The surface that this binder covered was mostly helical and rich in nonpolar side chains. One part was a stretch of alanine, leucine and phenylalanine near the target's N-terminus, and the other was a set of hydrophobic patches farther along the chain, bordered by lysines. The target was a DUF3347 domain-containing protein, and the binder was an 87-residue minibinder.

Target sequence: MKAMLFLLGAALSVGSLSAQSGSMNQMLNDYLVVKQALVKGDVKQASTGAGQLVATITTVDLATLSETDKKAFSVVSAELLKQAQVIAGAKEVEKQRAGLAALSQQLWPLVKGSDAIGRTVFYDYCPMKQSYWLSAEAAIRNPFYGSQMLGCGKVDDKINE

Starting binder sequence: SKIEEAIIKLELKIIAIELRMEQVKIDYKEIEKEIKENLKNGGSKEEYIRDTILNDIGFILAMAILSYLLRANQKELKRAEKIKAAQ

This is the structural model for those sequences.
């Protein structure tokens, strides 16, 4: 029973969120849910949030994007989708955290160049992981190490400040 | 343009379906291992047979649905590419 419902649910989930179009802000919001889950080391919440991000990427209404955003999205969208799926399908936090590092590198140029993102976004850097993440908060909460080194990092860049 | 936007959306849907099919294969193998472990740990032969059959049926059905969706979107992509080429 569990196996059949799980596999069938996986097949049907590809289109389950198609009723609502994705946007630049929704992609950022979905990313931040994943990042917060990984700060906590919550594998299930990270996987679920990444599934939401996959749906948002595949449902983006390109006609509603500015020409700048459309061009930037078309460059990175396939890699964003791949890394979001890595996080969604992973069973271990370390694989999810590696996926977050890759996702962040692709997402930041899109967010930084976007005229649709009106709020402050920080681009934080962890020297120990040699990797970046995005945050809506100035406070450093490291998603690669979580509670082990929560404060490890610095703000490397930001927008809308 | 509108046709270029449609092509991008179809390409992303195809990638998503392909990635989902790979995940179904991974999940099938993980569930297969769990079913075998349960038998070794004192589970009944009847539960082993039932769970193996359900896992196999679930896999076949999931892959059939995803294969159908993949083929449908690939056909739409080819059509969209022909429309673009005629412009």
């Amino acid at each position: 029973m569990k196996a059949m419902l799980f596999l069938l649910g996986a097949a049907l989930s590809v289109g389950s969120l198609s009723a609502q179009s994705g946007s630049m802000n929704q992609m950022l919001n979905d990313y931040l849910v994943v990042k917060q889950a990984l700060v906590k080391g919550d594998v299930k919440q990270a996987s679920t949030g990444a599934g939401q991000l996959v749906a948002t990427i595949t449902t983006v209404d390109l006609a509603t994007l500015s020409e700048t955003d459309k061009k930037a999205f078309s460059v990175v969208s396939a890699e964003l989708l791949k890394q979001a799926q890595v996080i969604a399908g992973a069973k271990e936090v370390e694989k999810q955290r590696a996926g977050l590092a890759a996702l962040s590198q692709q997402l930041w140029p899109l967010v930084k160049g976007s005229d649709a993102i009106g709020r402050t976004v920080f681009y934080d850097y962890c020297p120990m992981k040699q990797s970046y993440w995005l945050s809506a908060e100035a406070a450093i909460r490291n998603p690669f190490y979580g509670s082990q080194m929560l404060g490890c990092g610095k703000v490397d860049d930001k927008i809308n400040e | 343009s509108k046709i270029e936007e449609a092509i991008i959306k179809l390409e992303l849907k195809i990638i998503a379906i392909e990635l989902r099919m790979e995940q179904v294969k991974i999940d099938y193998k993980e569930i297969e291992k769990e079913i075998k472990e349960n038998l070794k740990n004192g589970g009944s032969k009847e539960e082993y047979i039932r769970d193996t059959i359900l896992n196999d049926i679930g896999f076949i059905l999931a892959m059939a649905i995803l294969s159908y969706l993949l083929r449908a979107n690939q056909k739409e992509l080819k059509r969209a590419e022909k429309i673009k080429a005629a412009q």

All structures and outcomes here were predicted by computation, and none was measured in an experiment.

The binder's first helix made most of the contacts, running from target Leu62 and Lys70, past Phe73 and Leu81, to Lys91 and Phe6. Its second helix lay against the target's N-terminal stretch. Each step made one edit to the current lead, meaning the best binder so far, which at first was the starting design.

Step 1, D27M in the first helix, was computed to be strongly unfavorable. Binder Asp27 had rested against target Phe6 and formed a salt bridge with target Lys91. With methionine there, the binder could not be placed reliably on the target. Methionine could in principle suit an aromatic neighbor, so the missing negative charge was the likelier problem.

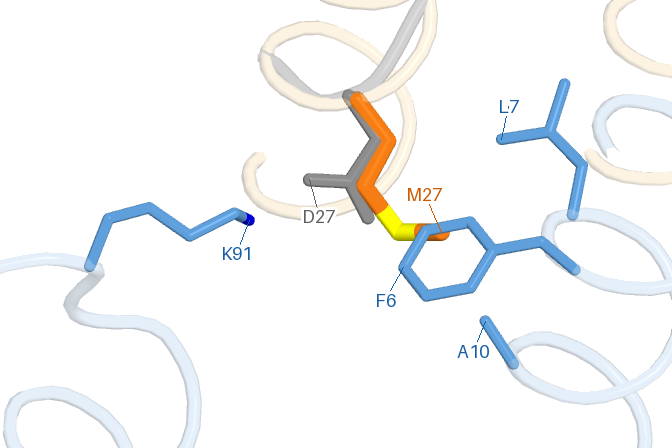
D27M laid onto the earlier pose, with the old side chain in gray, the new one in orange, and target Phe6, Leu7, Ala10 and Lys91 in blue. These views use one predicted model apiece and draw its polar contacts as dashes; the description keeps to bonds found in a majority of the models.

Step 2, L66W in the second helix, was expected to hurt badly. Binder Leu66 had sat against target Ala11, and the tryptophan variant had no dependable binding arrangement. An alanine lets a neighboring helix come close, which may have left too little room for an indole ring.

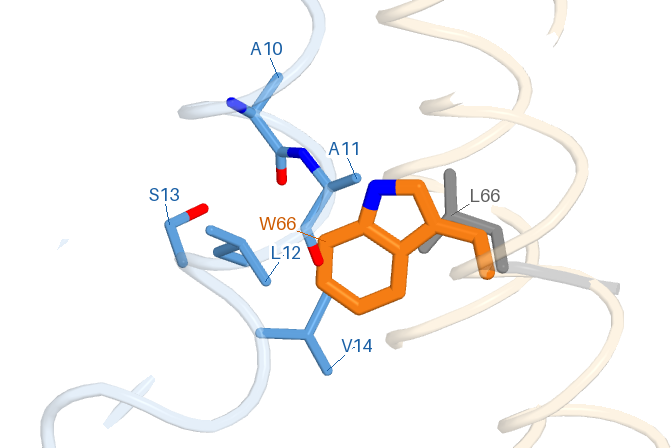
L66W laid onto the earlier pose, beside target residues Ala10 through Val14.

In step 3, E30A was heavily disfavored by the calculation. Glu30, in the binder's first helix, had made a second salt bridge to target Lys91. Alanine removed both the charge and the reach, and the modelled complex became uncertain, suggesting that acidic groups near this lysine helped position the binder.

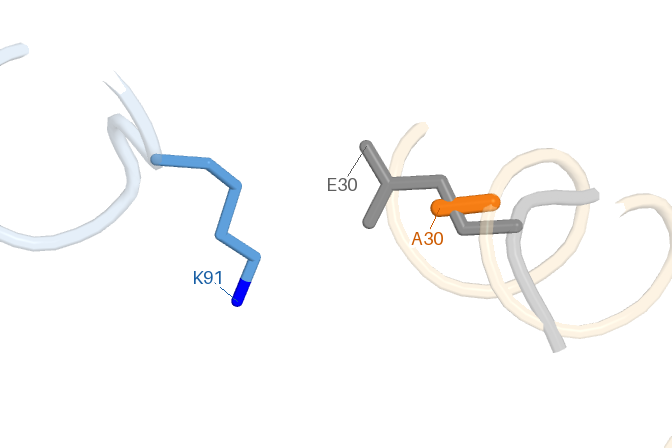
E30A shown with target Lys91.

Step 4, N55Q, was about neutral by the score and was not kept. Asn55, in the binder's second helix, had leaned on target Ala3, whereas glutamine only grazed Ala3 and Leu7. Carrying the same amide one carbon farther out brought no evident advantage.

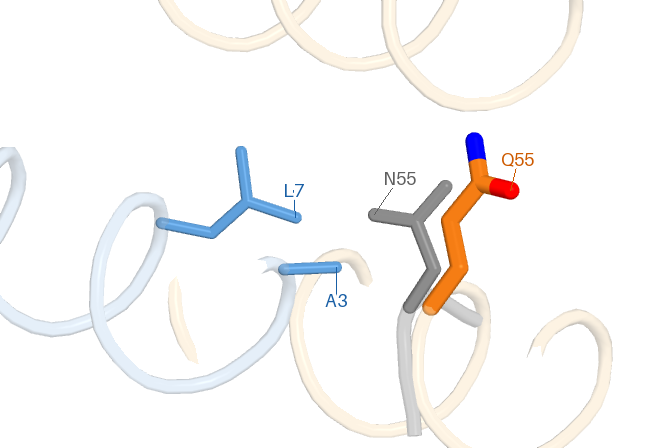
N55Q beside target Ala3 and Leu7.

Step 5, G58M, was expected neither to help nor to hurt. Gly58, also in the second helix, had hardly reached target Met4 and Leu7, while methionine settled against Leu7 and Leu8. However, binder Arg20 lost its hydrogen bond to the backbone of target Ala10, and binder Ala62 lost contact with target Leu7. Gains and losses may have cancelled, and glycine stayed.

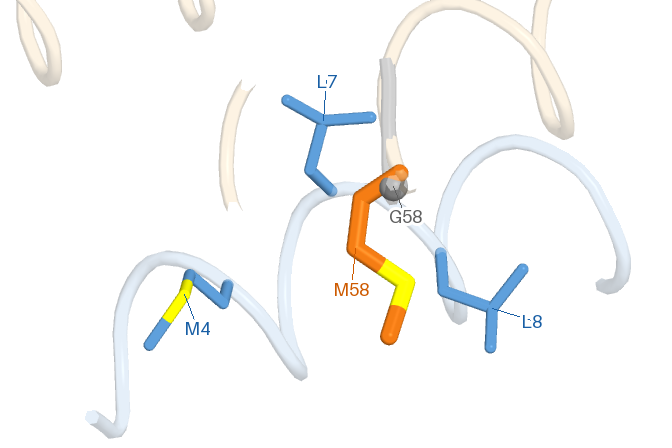
G58M with target Met4, Leu7 and Leu8.

Step 6, Q23N, was far inferior by the score. In the first helix, binder Gln23 had lain against target Gly89 and hydrogen-bonded to its backbone. The asparagine variant gave no trustworthy complex. A backbone partner has little freedom to move toward a side chain, so the shorter amide probably fell out of reach.

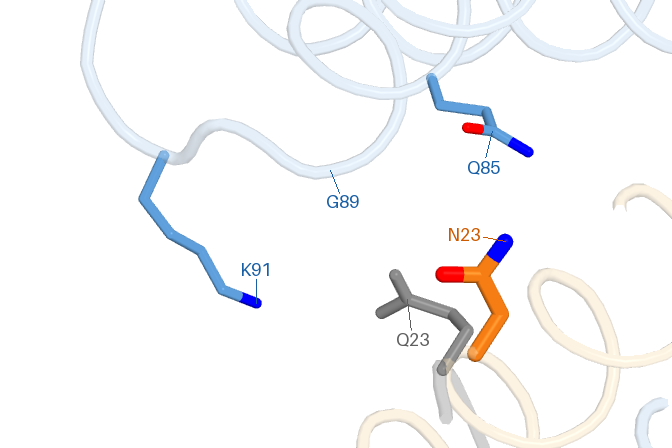
Q23N near target Gln85, Gly89 and Lys91.

Step 7, I65W, was computed to be unfavorable. Ile65, in the binder's second helix, had only brushed target Leu8 and Ala11, and with tryptophan the binder's placement became doubtful. Light contact apparently did not mean that there was space for a large ring.

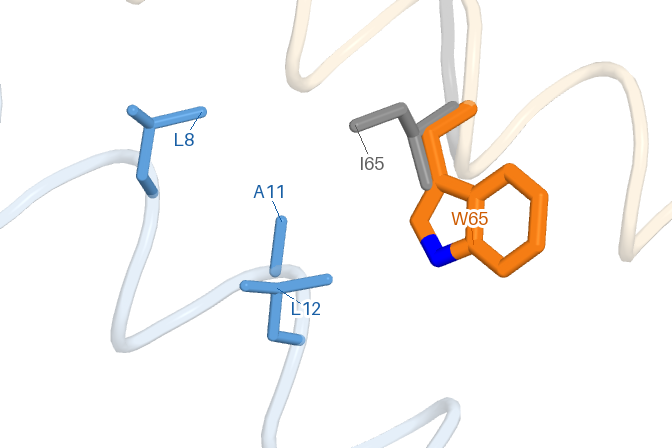
I65W beside target Leu8, Ala11 and Leu12.

In step 8, I31Y was neither favored nor disfavored by the calculation. At this first-helix position, isoleucine and tyrosine both rested on target Ala3, so the larger side chain found no new partner. The starting design remained the current lead.

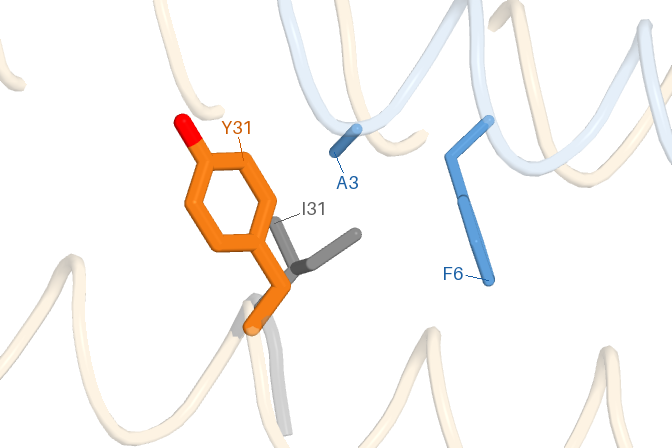
I31Y with target Ala3 and Phe6.

Step 9, E5D, was computed to be favorable and entered the current lead. Near the beginning of the first helix, aspartate kept glutamate's packing against target Leu62 and Lys70 and its salt bridge to Lys70. Binder Lys9 gained contact with Leu62, while binder Arg20 lost its hydrogen bond to the target Ala10 backbone and binder Leu61 came away from target Leu8. The shorter acid may have drawn this end of the helix closer, but these mixed changes did not clearly explain the gain.

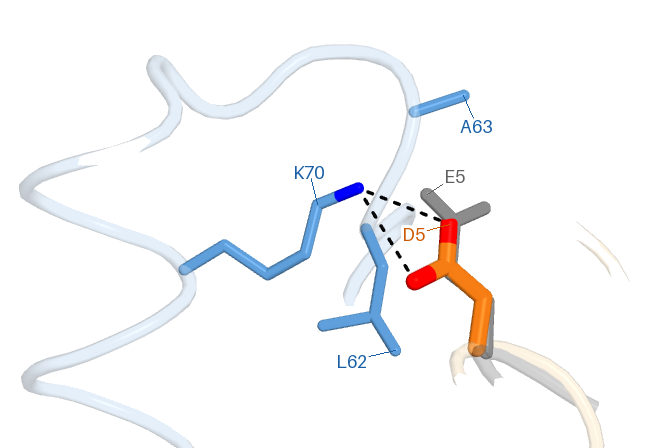
E5D beside target Leu62, Ala63 and Lys70.

Step 10, I8L, was superior by the score and was carried forward with E5D. Binder Ile8 had touched only target Leu62, whereas leucine also reached Phe73 and Ser74. Farther along the first helix, Leu19 regained a contact with target Lys82 seen in the starting design. Moving the side chain's branch one carbon outward probably fitted this hydrophobic patch better without adding volume.

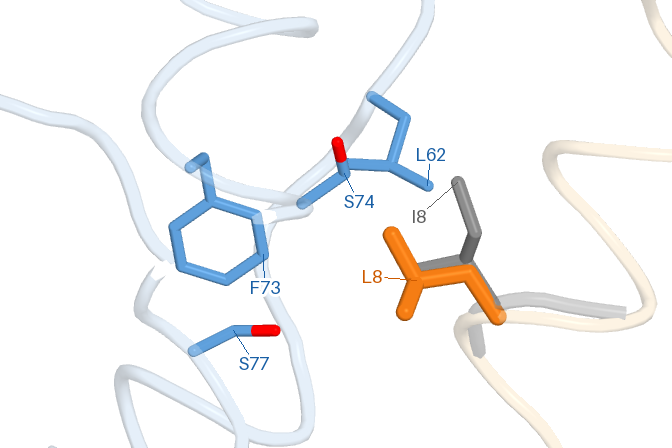
I8L with target Leu62, Phe73, Ser74 and Ser77.

Step 11, D5L, was strongly disfavored by the calculation. Binder Asp5 had paired with target Lys70 and lain against Leu62, but the leucine variant could not be positioned with confidence. Both acids had supported this interface, which suggested that the position needed a negative charge and that nonpolar surface was no substitute.

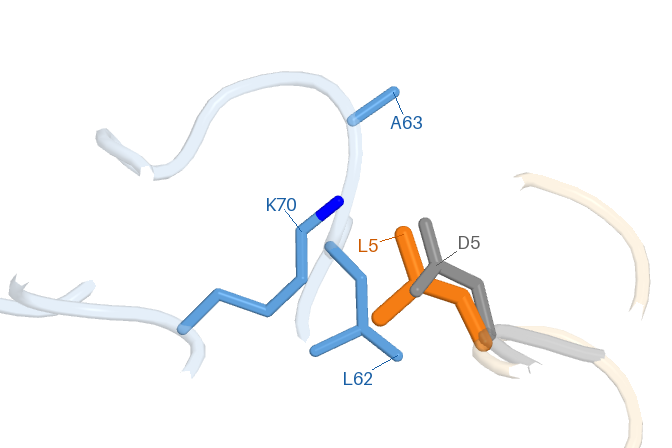
D5L laid onto the earlier pose, near target Leu62, Ala63 and Lys70.

Step 12, I15L, was expected to help, and it joined E5D/I8L in the current lead. In the middle of the first helix, binder Ile15 had met target Leu81 alone, while leucine spread across Ala78, Leu81 and Lys82. Its shape apparently spanned neighboring turns of the target helix better, and leucine's greater preference for helices may also have contributed.

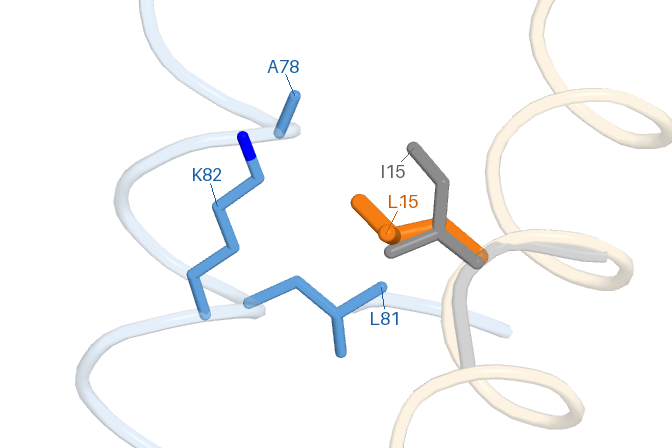
I15L beside target Ala78, Leu81 and Lys82.

Step 13, Y28W, was computed to make little difference and was set aside. Binder Tyr28 had skimmed target Leu7, and tryptophan instead lay against Phe6. A new contact between aromatic side chains was not enough to improve the prediction at this first-helix position.

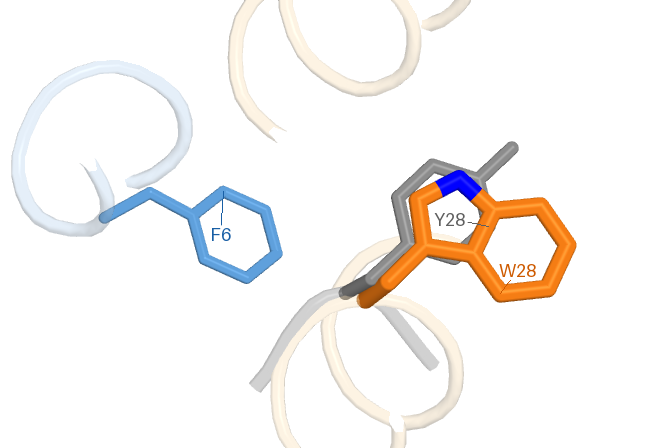
Y28W shown with target Phe6.

Step 14, E30P, was inferior by the score. In the current lead, binder Glu30 only just reached target Lys91, and proline made no consistent target contact. Like alanine earlier, it removed a negative charge near that lysine, a plausible shared cause. Proline also lacks the backbone NH used in helical hydrogen bonds and may have disturbed the first helix.

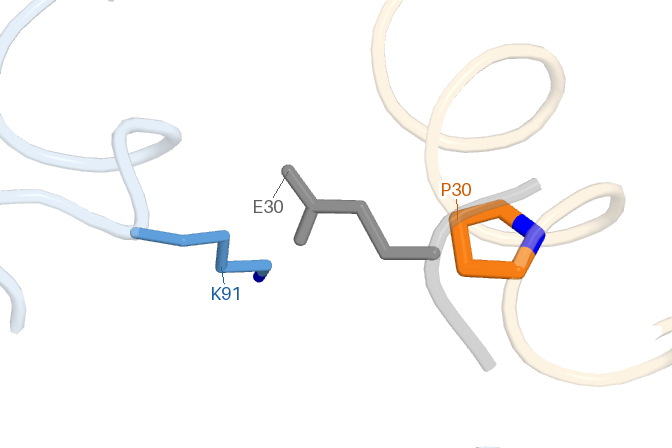
E30P shown with target Lys91.

Step 15, L19T, was expected to hurt greatly. Binder Leu19 had covered target Leu81, Lys82 and Gln85. Threonine kept only Gln85, to which it formed a hydrogen bond, as did the backbone of binder Ala16. These bonds apparently could not repay the lost nonpolar packing, perhaps because water already satisfies an exposed glutamine.

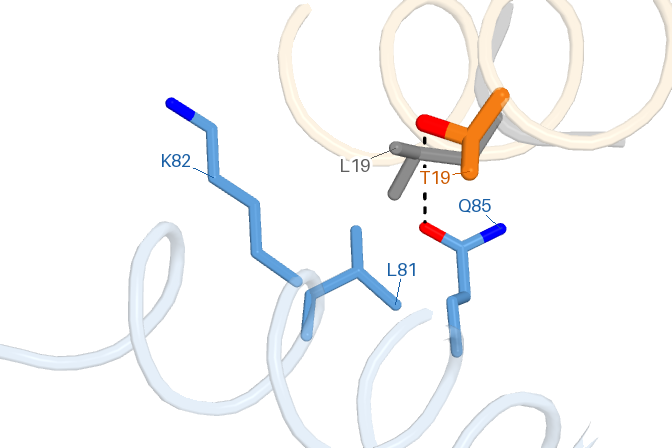
L19T with target Leu81, Lys82 and Gln85.

In step 16, L8Q was computed to be highly unfavorable. Binder Leu8 had nestled among target Leu62, Phe73 and Ser74, and glutamine left the binding arrangement unresolved. Burying an amide without good hydrogen-bond partners is costly, which could explain why both leucine and isoleucine fared better here.

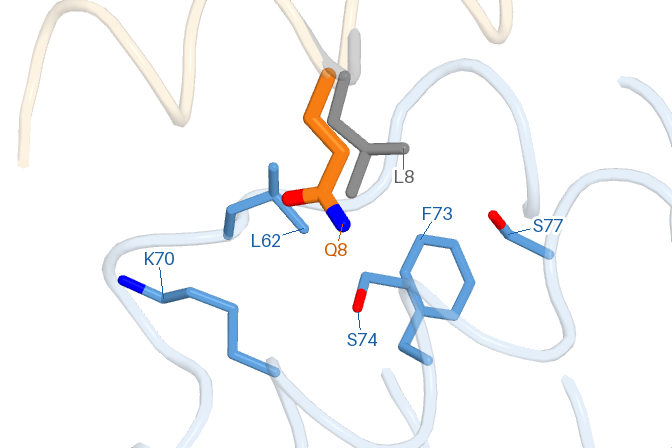
L8Q laid onto the earlier pose, among target Leu62, Lys70, Phe73, Ser74 and Ser77.

Step 17, L12Y, was sharply disfavored by the calculation. Leu12, in the binder's first helix, had fitted against target Phe73 and Ser77. No reliable complex emerged with tyrosine, whose long, rigid ring and polar tip may not have suited the space that leucine filled.

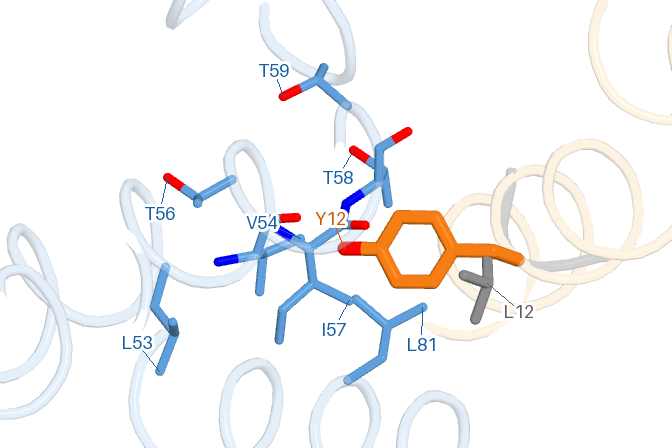
L12Y laid onto the earlier pose, with target residues including Leu53, Ile57, Thr58 and Leu81.

Step 18, L19W, was inferior by the score. Tryptophan kept leucine's contact with target Gln85 and added Ala88, but gave up Leu81 and Lys82. Binder Leu15 also lost its packing against target Ala78 and Lys82, as did binder Gln23 against Gly89, so the ring seemed to displace its neighbors. Threonine and tryptophan had both left Leu81 and Lys82, pointing to that patch as the reason leucine was preferred.

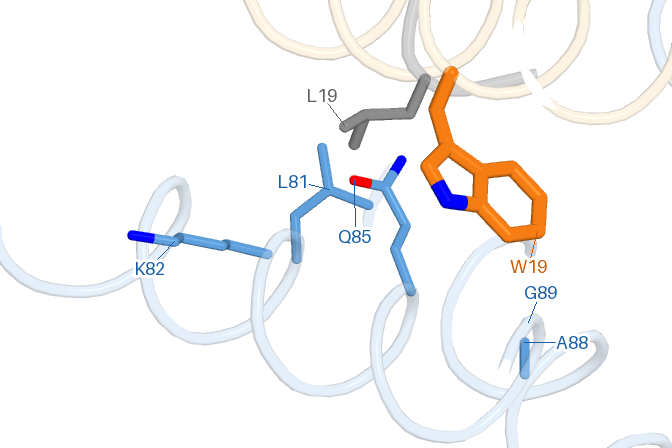
L19W beside target Leu81, Lys82, Gln85, Ala88 and Gly89.

The best design overall carried E5D/I8L/I15L. It was far superior to the starting design by the score, and its interface was predicted with confidence.

Final binder sequence: SKIEDAILKLELKILAIELRMEQVKIDYKEIEKEIKENLKNGGSKEEYIRDTILNDIGFILAMAILSYLLRANQKELKRAEKIKAAQ

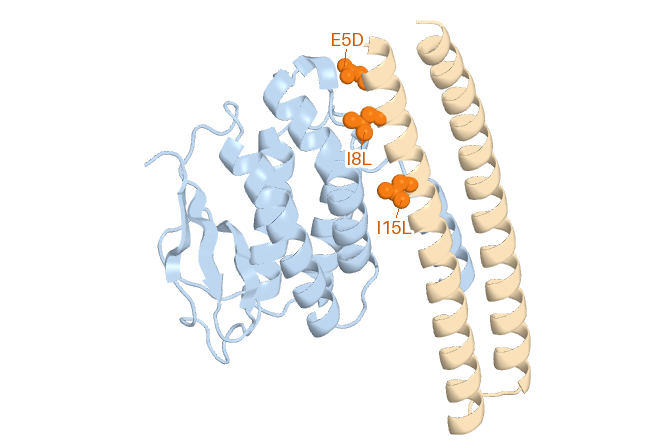
The whole final complex, with the target in pale blue, the binder in pale orange, and the E5D/I8L/I15L side chains as orange spheres.

For this target, the predictions favored a row of leucines at binder positions 8, 12, 15 and 19, covering the target from Leu62 and Phe73 to Leu81 and Gln85. They favored acids at both ends of that row: position 5, preferably aspartate, facing target Lys70, and Asp27 and Glu30 near target Lys91. Binder position 23 appeared to need glutamine's length to reach the backbone of target Gly89. On the second helix, the aliphatic Ile65 and Leu66 were preferred to tryptophan near target Ala11.

The predictions argued against removing those acids, shortening Gln23, placing polar side chains at binder positions 8 or 19, or putting large aromatic rings at 12, 19, 65 or 66. Larger side chains at 28, 31, 55 and 58 were tolerated but brought no gain. What improved predicted binding was keeping the chemistry of a contact while adjusting the length or branching of its side chain.